Student: The target is a putative PIN-family toxin from a Cytophagales toxin-antitoxin system, and the binder is a nanobody, numbered sequentially.

Target: MSAKRAILDTNLWISFLISKNTLIETLLSTKKLQLVFSNELLDEFIEVAKRPKLKAYFTSNSVENLLRLFSEYAELIEVTSVINICRDYKDNFLLALAIDSQADFLVTGDNDLLVLKNIRDTEIISFAELIEKLKA

Starting binder: EVQLVESGGGLVQPGGSLRLSCTTSTSIRLLLRTGWYRQAPGKQRELVASIIIGGPTDYADSMKGRFTISRDNARNTVFLEMNNLTTEDTAVYYCNAGRTGRADSKNSYWGQGTQVTVSS

This is the structural model for those sequences.
């Protein structure tokens, strides 16, 4: 039984950590979802989590707990593809990660990505759409 | 395939210090977990210390405060600094690494080991 493999962008991770939403942890522990990430995506998350504006939400324990969650449940992918579809390098990197990982979903709130609908076999969807698809 | 090469073992007196090194054949940033295990004669291999992607570390209880694991991403090396050594620390020390967060045998790699002997 293989879980659906998904890339979640950094803003989603930050949002879930701030809201203390445990839905992602449940999806991972029940094997409904497999996270896919790369060093570049992890580096972005760590950088954002350290910003002074967000520091009050991210105690050292909460960041460490999230890193342990990644290490237990996530799959680390080396990204080698080069994609030049979007203007923003970070958007093109997420598309490259999707190609190299063969993820089922790229989950984002970014309209510049969402309008693409998919890249190869990866569907580009919102978090709400992800939840609807996991109900099936 | 990932190759792991340990170095830095040797003979040391009780109370002494030693630094072990493990060099990986791939970028260490592609390894979710790296760490050190040890095996004394007639005993099971046991965790000494591990470090996971992003920095968090774990230590066996008997090593806390005496041993420090760290890594140098530029040199693809993980280190174990061992202080205040006792004869109980005599063992072969093995570097271990994994591409997944779980200690899965197919995604887990081991070095050949380096001997540490604590004796007066």
């Amino acid at each position: 039984m293989s879980a659906k493999r998904a890339i979640l962008d950094t803003n989603l991770w930050i949002s879930f950590l701030i809201s203390k939403n445990t839905l992602i942890e449940t999806l991972l522990s029940t094997k409904k979802l497999q996270l896919v990430f790369s060093n570049e995506l992890l580096d972005e998350f760590i950088e954002v989590a350290k910003r002074p504006k967000l520091k009050a939400y991210f105690t050292s324990n909460s960041v460490e707990n999230l890193l342990r969650l990644f290490s237990e449940y996530a799959e680390l992918i080396e990204v080698t593809s080069v994609i030049n579809i979007c203007r923003d390098y970070k958007d093109n990197f997420l598309l490259a990660l999707a190609i190299d990982s063969q993820a089922d979903f790229l989950v984002t709130g970014d309209n510049d990505l969402l309008v693409l609908k998919n890249i190869r076999d990866t569907e580009i969807i919102s978090f709400a759409e992800l939840i609807e698809k996991l109900k099936a | 395939e990932v190759q792991l090469v340990e170095s830095g073992g040797g003979l040391v007196q009780p109370g002494g210090s030693l630094r072990l090194s493990c060099t990986t054949s791939t970028s260490i940033r592609l390894l979710l977990r790296t760490g050190w295990y040890r095996q004394a004669p007639g005993k099971q291999r046991e965790l000494v210390a591990s470090i996971i992607i992003g920095g968090p570390t774990d230590y066996a209880d008997s090593m806390k405060g005496r041993f420090t694991i760290s890594r140098d991403n530029a040199r693809n090396t993980v280190f174990l600094e061992m202080n205040n050594l006792t004869t109980e620390d005599t063992a072969v020390y093995y570097c271990n690494a994994g591409r997944t967060g779980r200690a899965d045998s197919k995604n887990s790699y081991w070095g050949q080991g380096t001997q540490v002997t604590v004796s007066s």

Where do they meet?

Tutor: Mainly along the target's helices around Leu42 and Arg68, and the strand bearing Leu76. Structures and binding outcomes here are all computed, with nothing measured experimentally. Each mutant is compared with its parent, the best design so far. Changed residues are always the binder's, and the partners they touch are the target's.

Student: Leu32 rests against Phe37 and Leu76, and Ile52 against Arg68 and Ser71. Would a Leu32Lys, Ile52Thr mutant bind less well?

Tutor: Yes, far less well by prediction, with no reliable pose. A charge beside hydrophobic residues and a smaller side chain at 52 could each be responsible.

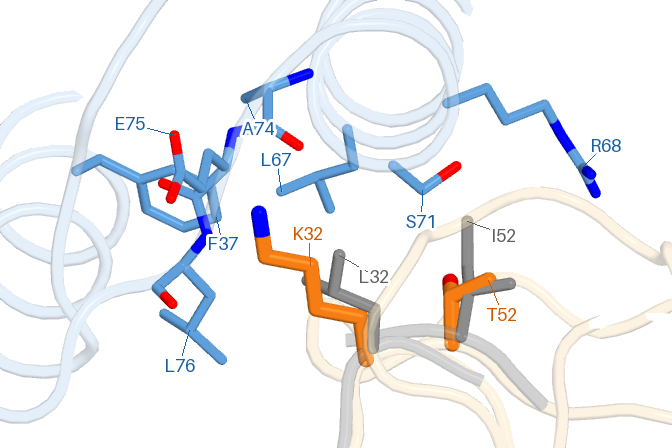
Leu32Lys and Ile52Thr laid onto the parent's pose near Phe37, Arg68, Ser71 and Leu76, with old side chains gray, new ones orange and target residues blue. These views use one predicted model apiece and draw its polar contacts as dashes; the text goes by what most predictions agree on, which may be fewer bonds.

Student: Pro56, in CDR2, lies against Glu64 and Leu67. Could Pro56Ile cost some grip?

Tutor: No, the predicted grip tightens, and this becomes the parent. Isoleucine keeps those partners, while binder Ile53 gains Phe70 and Ser71. Replacing the rigid proline may let the loop settle closer, although binder Thr57 loses its backbone hydrogen bond to Arg68.

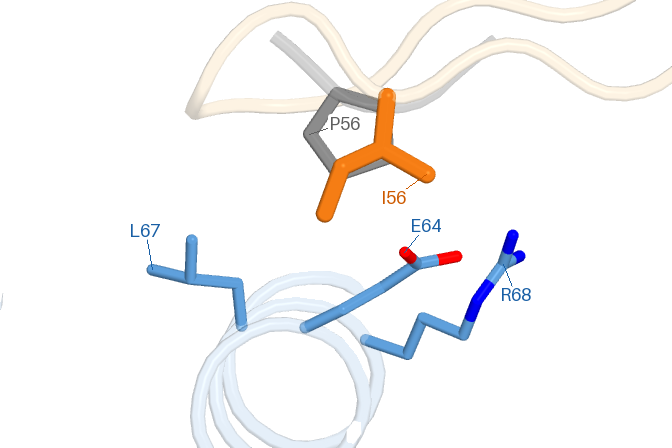
Pro56Ile with target Glu64, Leu67 and Arg68.

Student: Leu32 now touches Ser71 and Leu76. Is Leu32Met a stronger binder or a weaker one?

Tutor: Neither; predicted binding is about equivalent, so the parent stays. Methionine touches Ala74 and Leu76, apparently one hydrophobic side chain standing in for another.

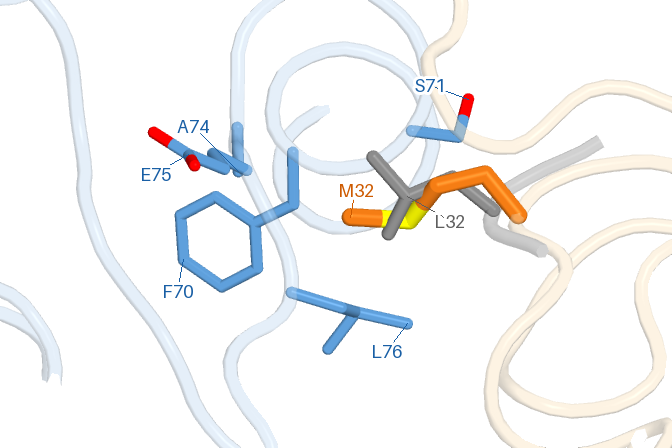
Leu32Met with target Ser71, Ala74 and Leu76.

Student: Asp58 forms a salt bridge with Arg68. Does Asp58Ser disrupt association?

Tutor: Yes, in the model it does. Serine still hydrogen-bonds to Arg68, but a neutral hydroxyl probably cannot replace the attraction between opposite charges.

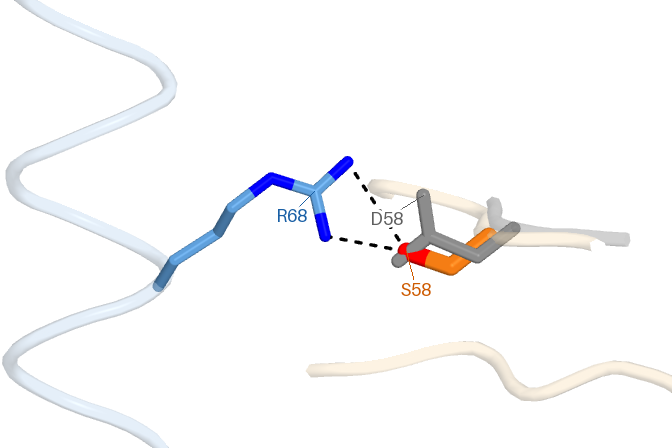
Asp58Ser with target Arg68.

Student: Gly54 only grazes Ile46 and Leu67. True or false: Gly54Thr, together with Asp58Ser at that salt bridge, would favor binding.

Tutor: False; predicted binding falls sharply. Threonine presses against Leu42 and Ile46, while binder Ile52 loses Arg68 and Ile53 loses Phe70 and Ser71. Asp58Ser alone costs less, so the added bulk probably displaces CDR2.

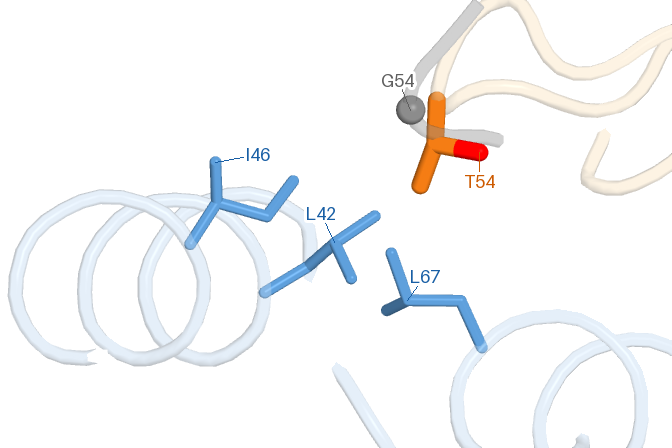
Gly54Thr with target Leu42, Ile46 and Leu67.

Student: Would Ile52Leu, at the contact with Arg68 and Ser71, bind less well than the parent?

Tutor: Yes, predicted binding weakens. Leucine keeps both partners, though binder Ile53 loses Ser71. The contacts explain little; isoleucine's branch near the backbone may simply fit better.

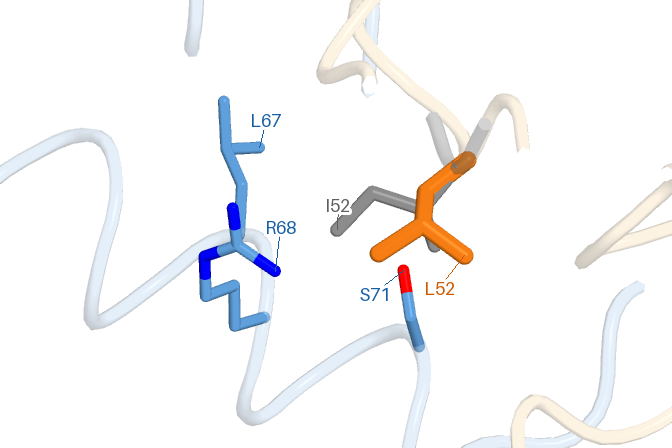
Ile52Leu with target Leu67, Arg68 and Ser71.

Student: Gly101, in CDR3, hydrogen-bonds backbone to backbone with Ser71. Could Gly101Lys loosen the grip?

Tutor: Yes, the modelled grip loosens. That bond disappears and lysine merely brushes Gln34. The loop may need glycine's small size or flexibility to lie close.

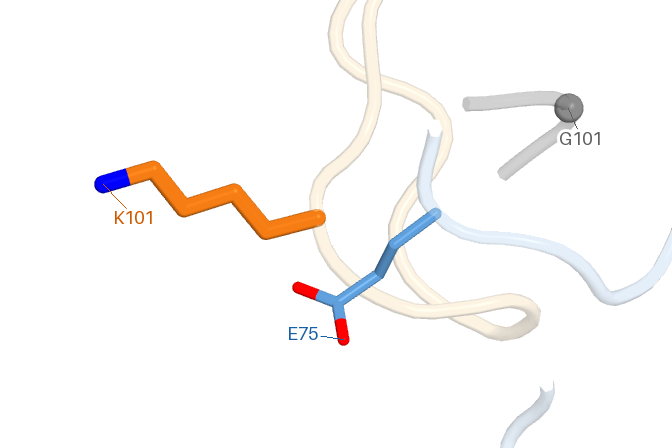
Gly101Lys near target Glu75, with the old binder laid onto the new pose.

Student: Leu31 hardly reaches Leu76, and Asp104 has no stable partner. Is a Leu31Phe, Asp104Phe mutant stronger or weaker?

Tutor: Stronger, by prediction, and it becomes the parent. Phe31 remains peripheral, but Phe104 nestles against Ala3, Lys31, Gln34 and Tyr73, and binder Arg99 and Ala103 gain backbone hydrogen bonds. The ring may anchor CDR3, though this pair alone cannot assign the credit.

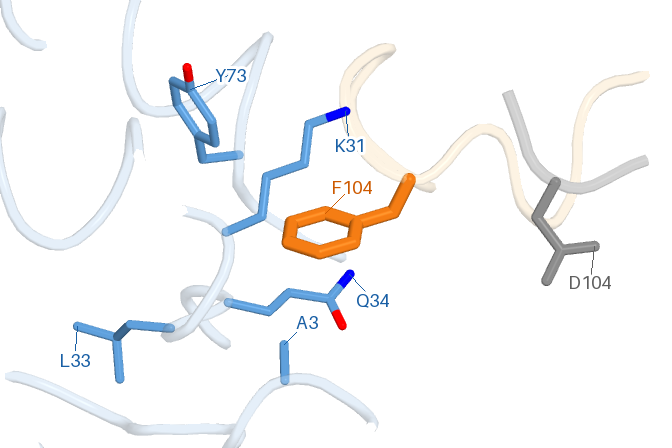
Asp104Phe with target Ala3, Lys31, Gln34 and Tyr73, with the old binder laid onto the new pose.

Student: Does Phe104Asp, taking the ring off that patch while keeping binder Phe31, disrupt association?

Tutor: Yes, predicted association suffers. Aspartate again finds no lasting partner, and several CDR3 backbone bonds go. This isolates Phe104 as a contributor, probably because its ring covers nonpolar surface that a short, charged side chain cannot.

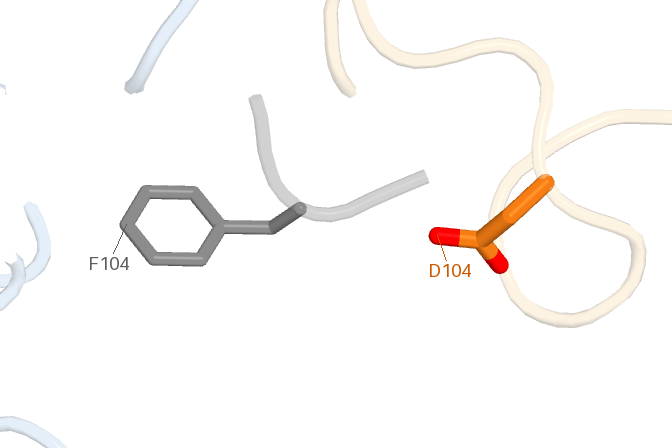
Phe104Asp, with the old binder laid onto the new pose and no target residue close enough to draw.

Student: Arg29, in CDR1, leans on Asn39, bonds to it through the backbone, and forms a salt bridge with Asp43. Ile52 lies by Arg68 and Ser71. True or false: Arg29Asn with Ile52His would favor binding.

Tutor: False; the prediction is far worse, with no trustworthy pose. Asparagine lacks the charge to pair with Asp43, and histidine puts a polar ring at a shape-sensitive position. Either could be to blame.

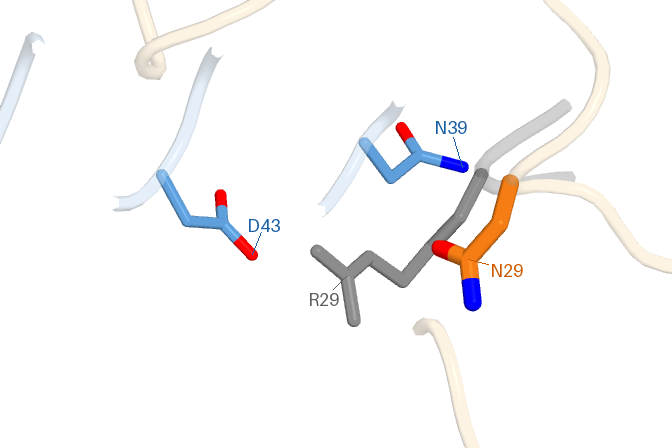
Arg29Asn with target Asn39 and Asp43.

Student: In this parent, Leu32 touches Ala74, Glu75 and Leu76. Would Leu32Met bind less well here?

Tutor: No, it is predicted to bind better and is carried forward. Methionine contacts Ser71 and Leu76, while binder Thr100 gains Glu72 and Tyr73. The same change made little difference earlier, so its flexible side chain may suit the interface as rearranged around Phe31 and Phe104.

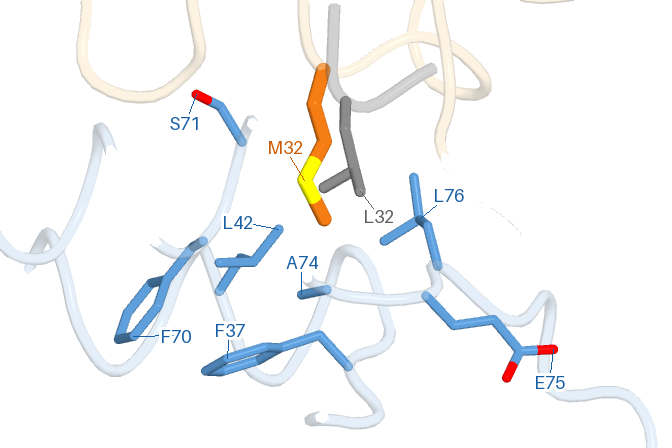
Leu32Met with target Phe37, Ser71, Ala74 and Leu76.

Student: Thr100 hydrogen-bonds to the backbone of Glu72 and rests on Tyr73. Could Thr100Ala cost some grip?

Tutor: Yes, the computed grip slackens. Alanine only skims Ala74 and Glu75, and binder Gly101 loses a bond to Gln34. Threonine's bonding and packing probably help position the loop.

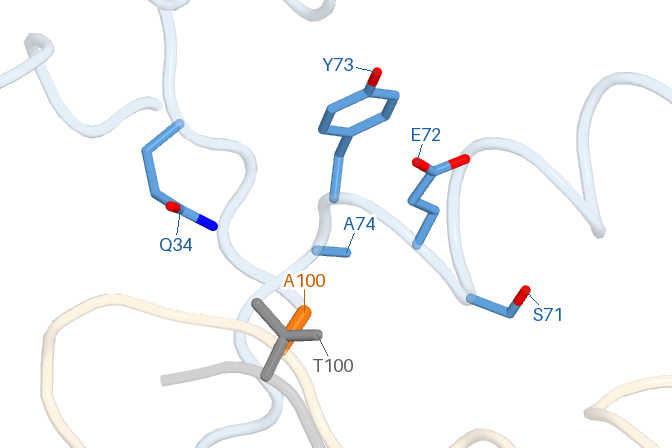
Thr100Ala with target Glu72, Tyr73 and Ala74.

Student: Gly54 sits just within reach of Ile46, Lys50 and Leu67. Is Gly54Asn stronger or weaker?

Tutor: Much weaker, by prediction. Asparagine scarcely meets Ile46, binder Ile53 loses Leu67, and even binder Thr100 loses Glu72 and Tyr73. As with threonine, a side chain here seems to unsettle the fit, through crowding or altered backbone geometry.

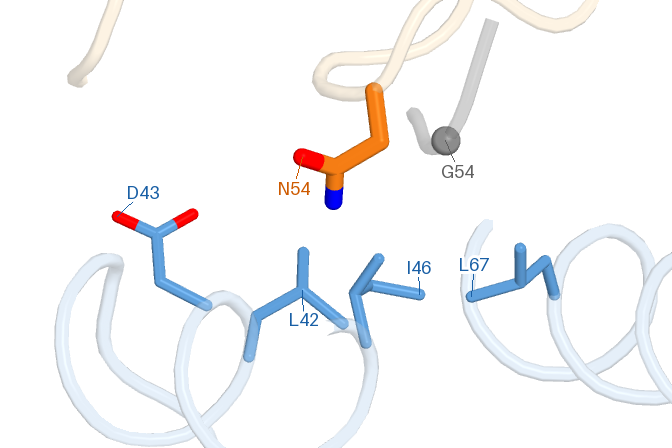
Gly54Asn with target Leu42, Ile46 and Leu67.

Student: Thr100 holds Glu72 and Tyr73, and Phe104 covers Ala3, Lys31, Gln34 and Tyr73. Does Thr100Gln with Phe104Asn disrupt association?

Tutor: Yes, in the model. Glutamine bonds to Gln34 and the Glu75 backbone and touches Ala74, but asparagine has no steady contact. Losing the ring could explain the decline, so glutamine's own effect remains unclear.

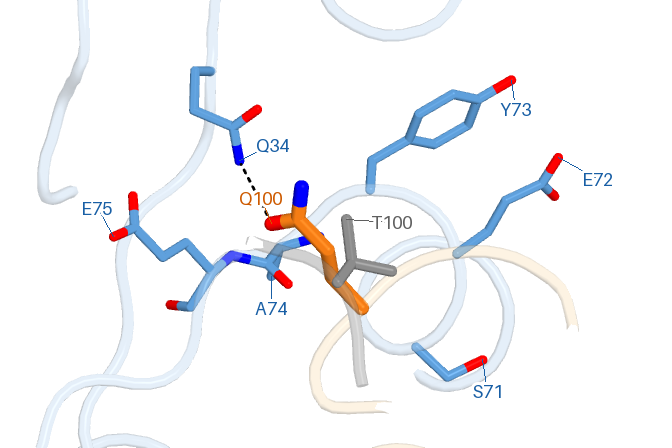
Thr100Gln with target Gln34, Ala74 and Glu75.

Student: Arg29 engages Asn39 and Asp43. Arg102 forms a salt bridge with Glu75, bonds to Gln102 and the Ser101 backbone, and lies against the like-charged Arg5. True or false: Arg29Gln with Arg102Phe would favor binding.

Tutor: False; it is predicted to disfavor binding heavily. Gln29 retains only the backbone bond to Asn39, and Phe102 settles on Ala3 and Gln34. Losing the salt bridges probably outweighs any relief from repulsion by Arg5, but the two changes cannot be separated.

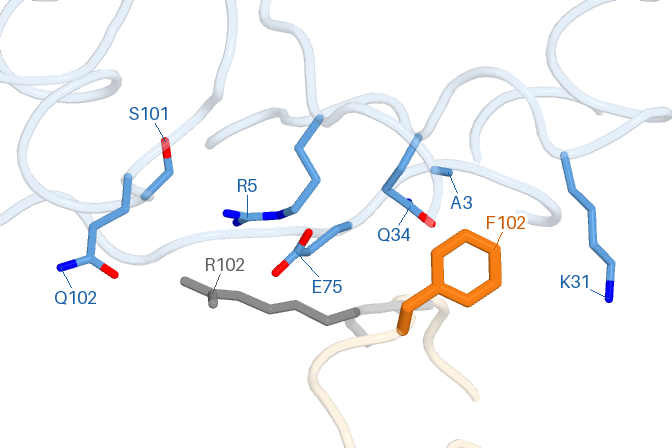
Arg102Phe with target Ala3, Arg5, Gln34 and Glu75.

Student: Would Thr100Ser, at the contact with Glu72 and Tyr73, bind less well?

Tutor: Yes, less well in the prediction. Despite its hydroxyl, serine makes only glancing contact with Ser71, Glu72 and Ala74, and binder Lys106 loses its bond to the Glu72 backbone. Threonine's methyl group may both pack and orient the hydroxyl.

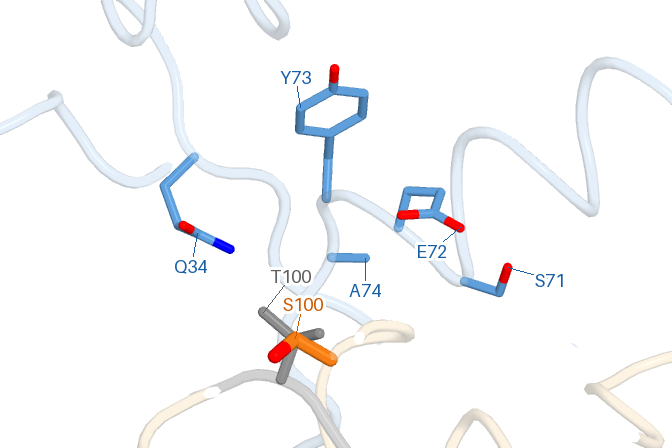
Thr100Ser with target Ser71, Glu72, Tyr73 and Ala74.

Student: Which design is best overall?

Tutor: The one carrying Leu31Phe, Leu32Met, Pro56Ile and Asp104Phe. Its modelled interface is confident, and it is predicted to bind far better than the starting design.

Final binder: EVQLVESGGGLVQPGGSLRLSCTTSTSIRLFMRTGWYRQAPGKQRELVASIIIGGITDYADSMKGRFTISRDNARNTVFLEMNNLTTEDTAVYYCNAGRTGRAFSKNSYWGQGTQVTVSS

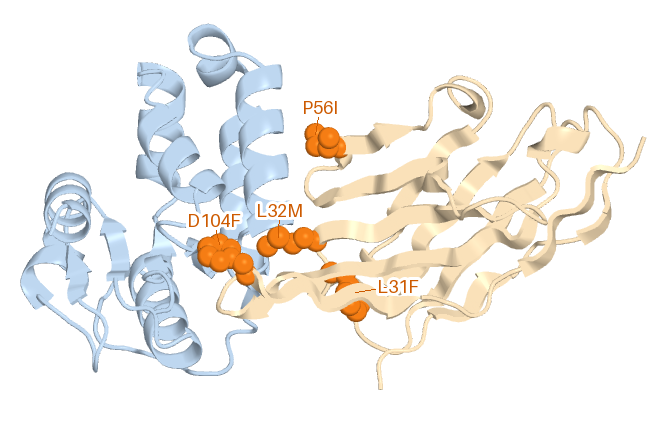
The whole final complex, with the target pale blue, the binder pale orange and side chains that differ from the start as orange spheres.

Student: So what does this target want from a binder?

Tutor: The predictions favor hydrophobic packing flanked by complementary charges. That means methionine at binder position 32 against Leu76, isoleucines at 52 and 56 along the helix bearing Leu67 and Arg68, and phenylalanine at 104 on the patch around Tyr73. Binder Ile53 also packs on Leu42 and Leu67, but is never varied, and Phe31 has no demonstrated benefit of its own.

They favor Asp58 opposite the target's Arg68, and Thr100 beside its Glu72 and Tyr73. Keeping binder Arg29 and Arg102 opposite Asp43 and Glu75 also looks prudent, though that evidence comes only from paired changes.

The models argue against replacing binder Gly54 or Gly101 with larger residues, trimming Thr100, or putting a small polar residue at 104. Even similar-looking swaps, such as leucine at 52 or serine at 100, are predicted to weaken binding.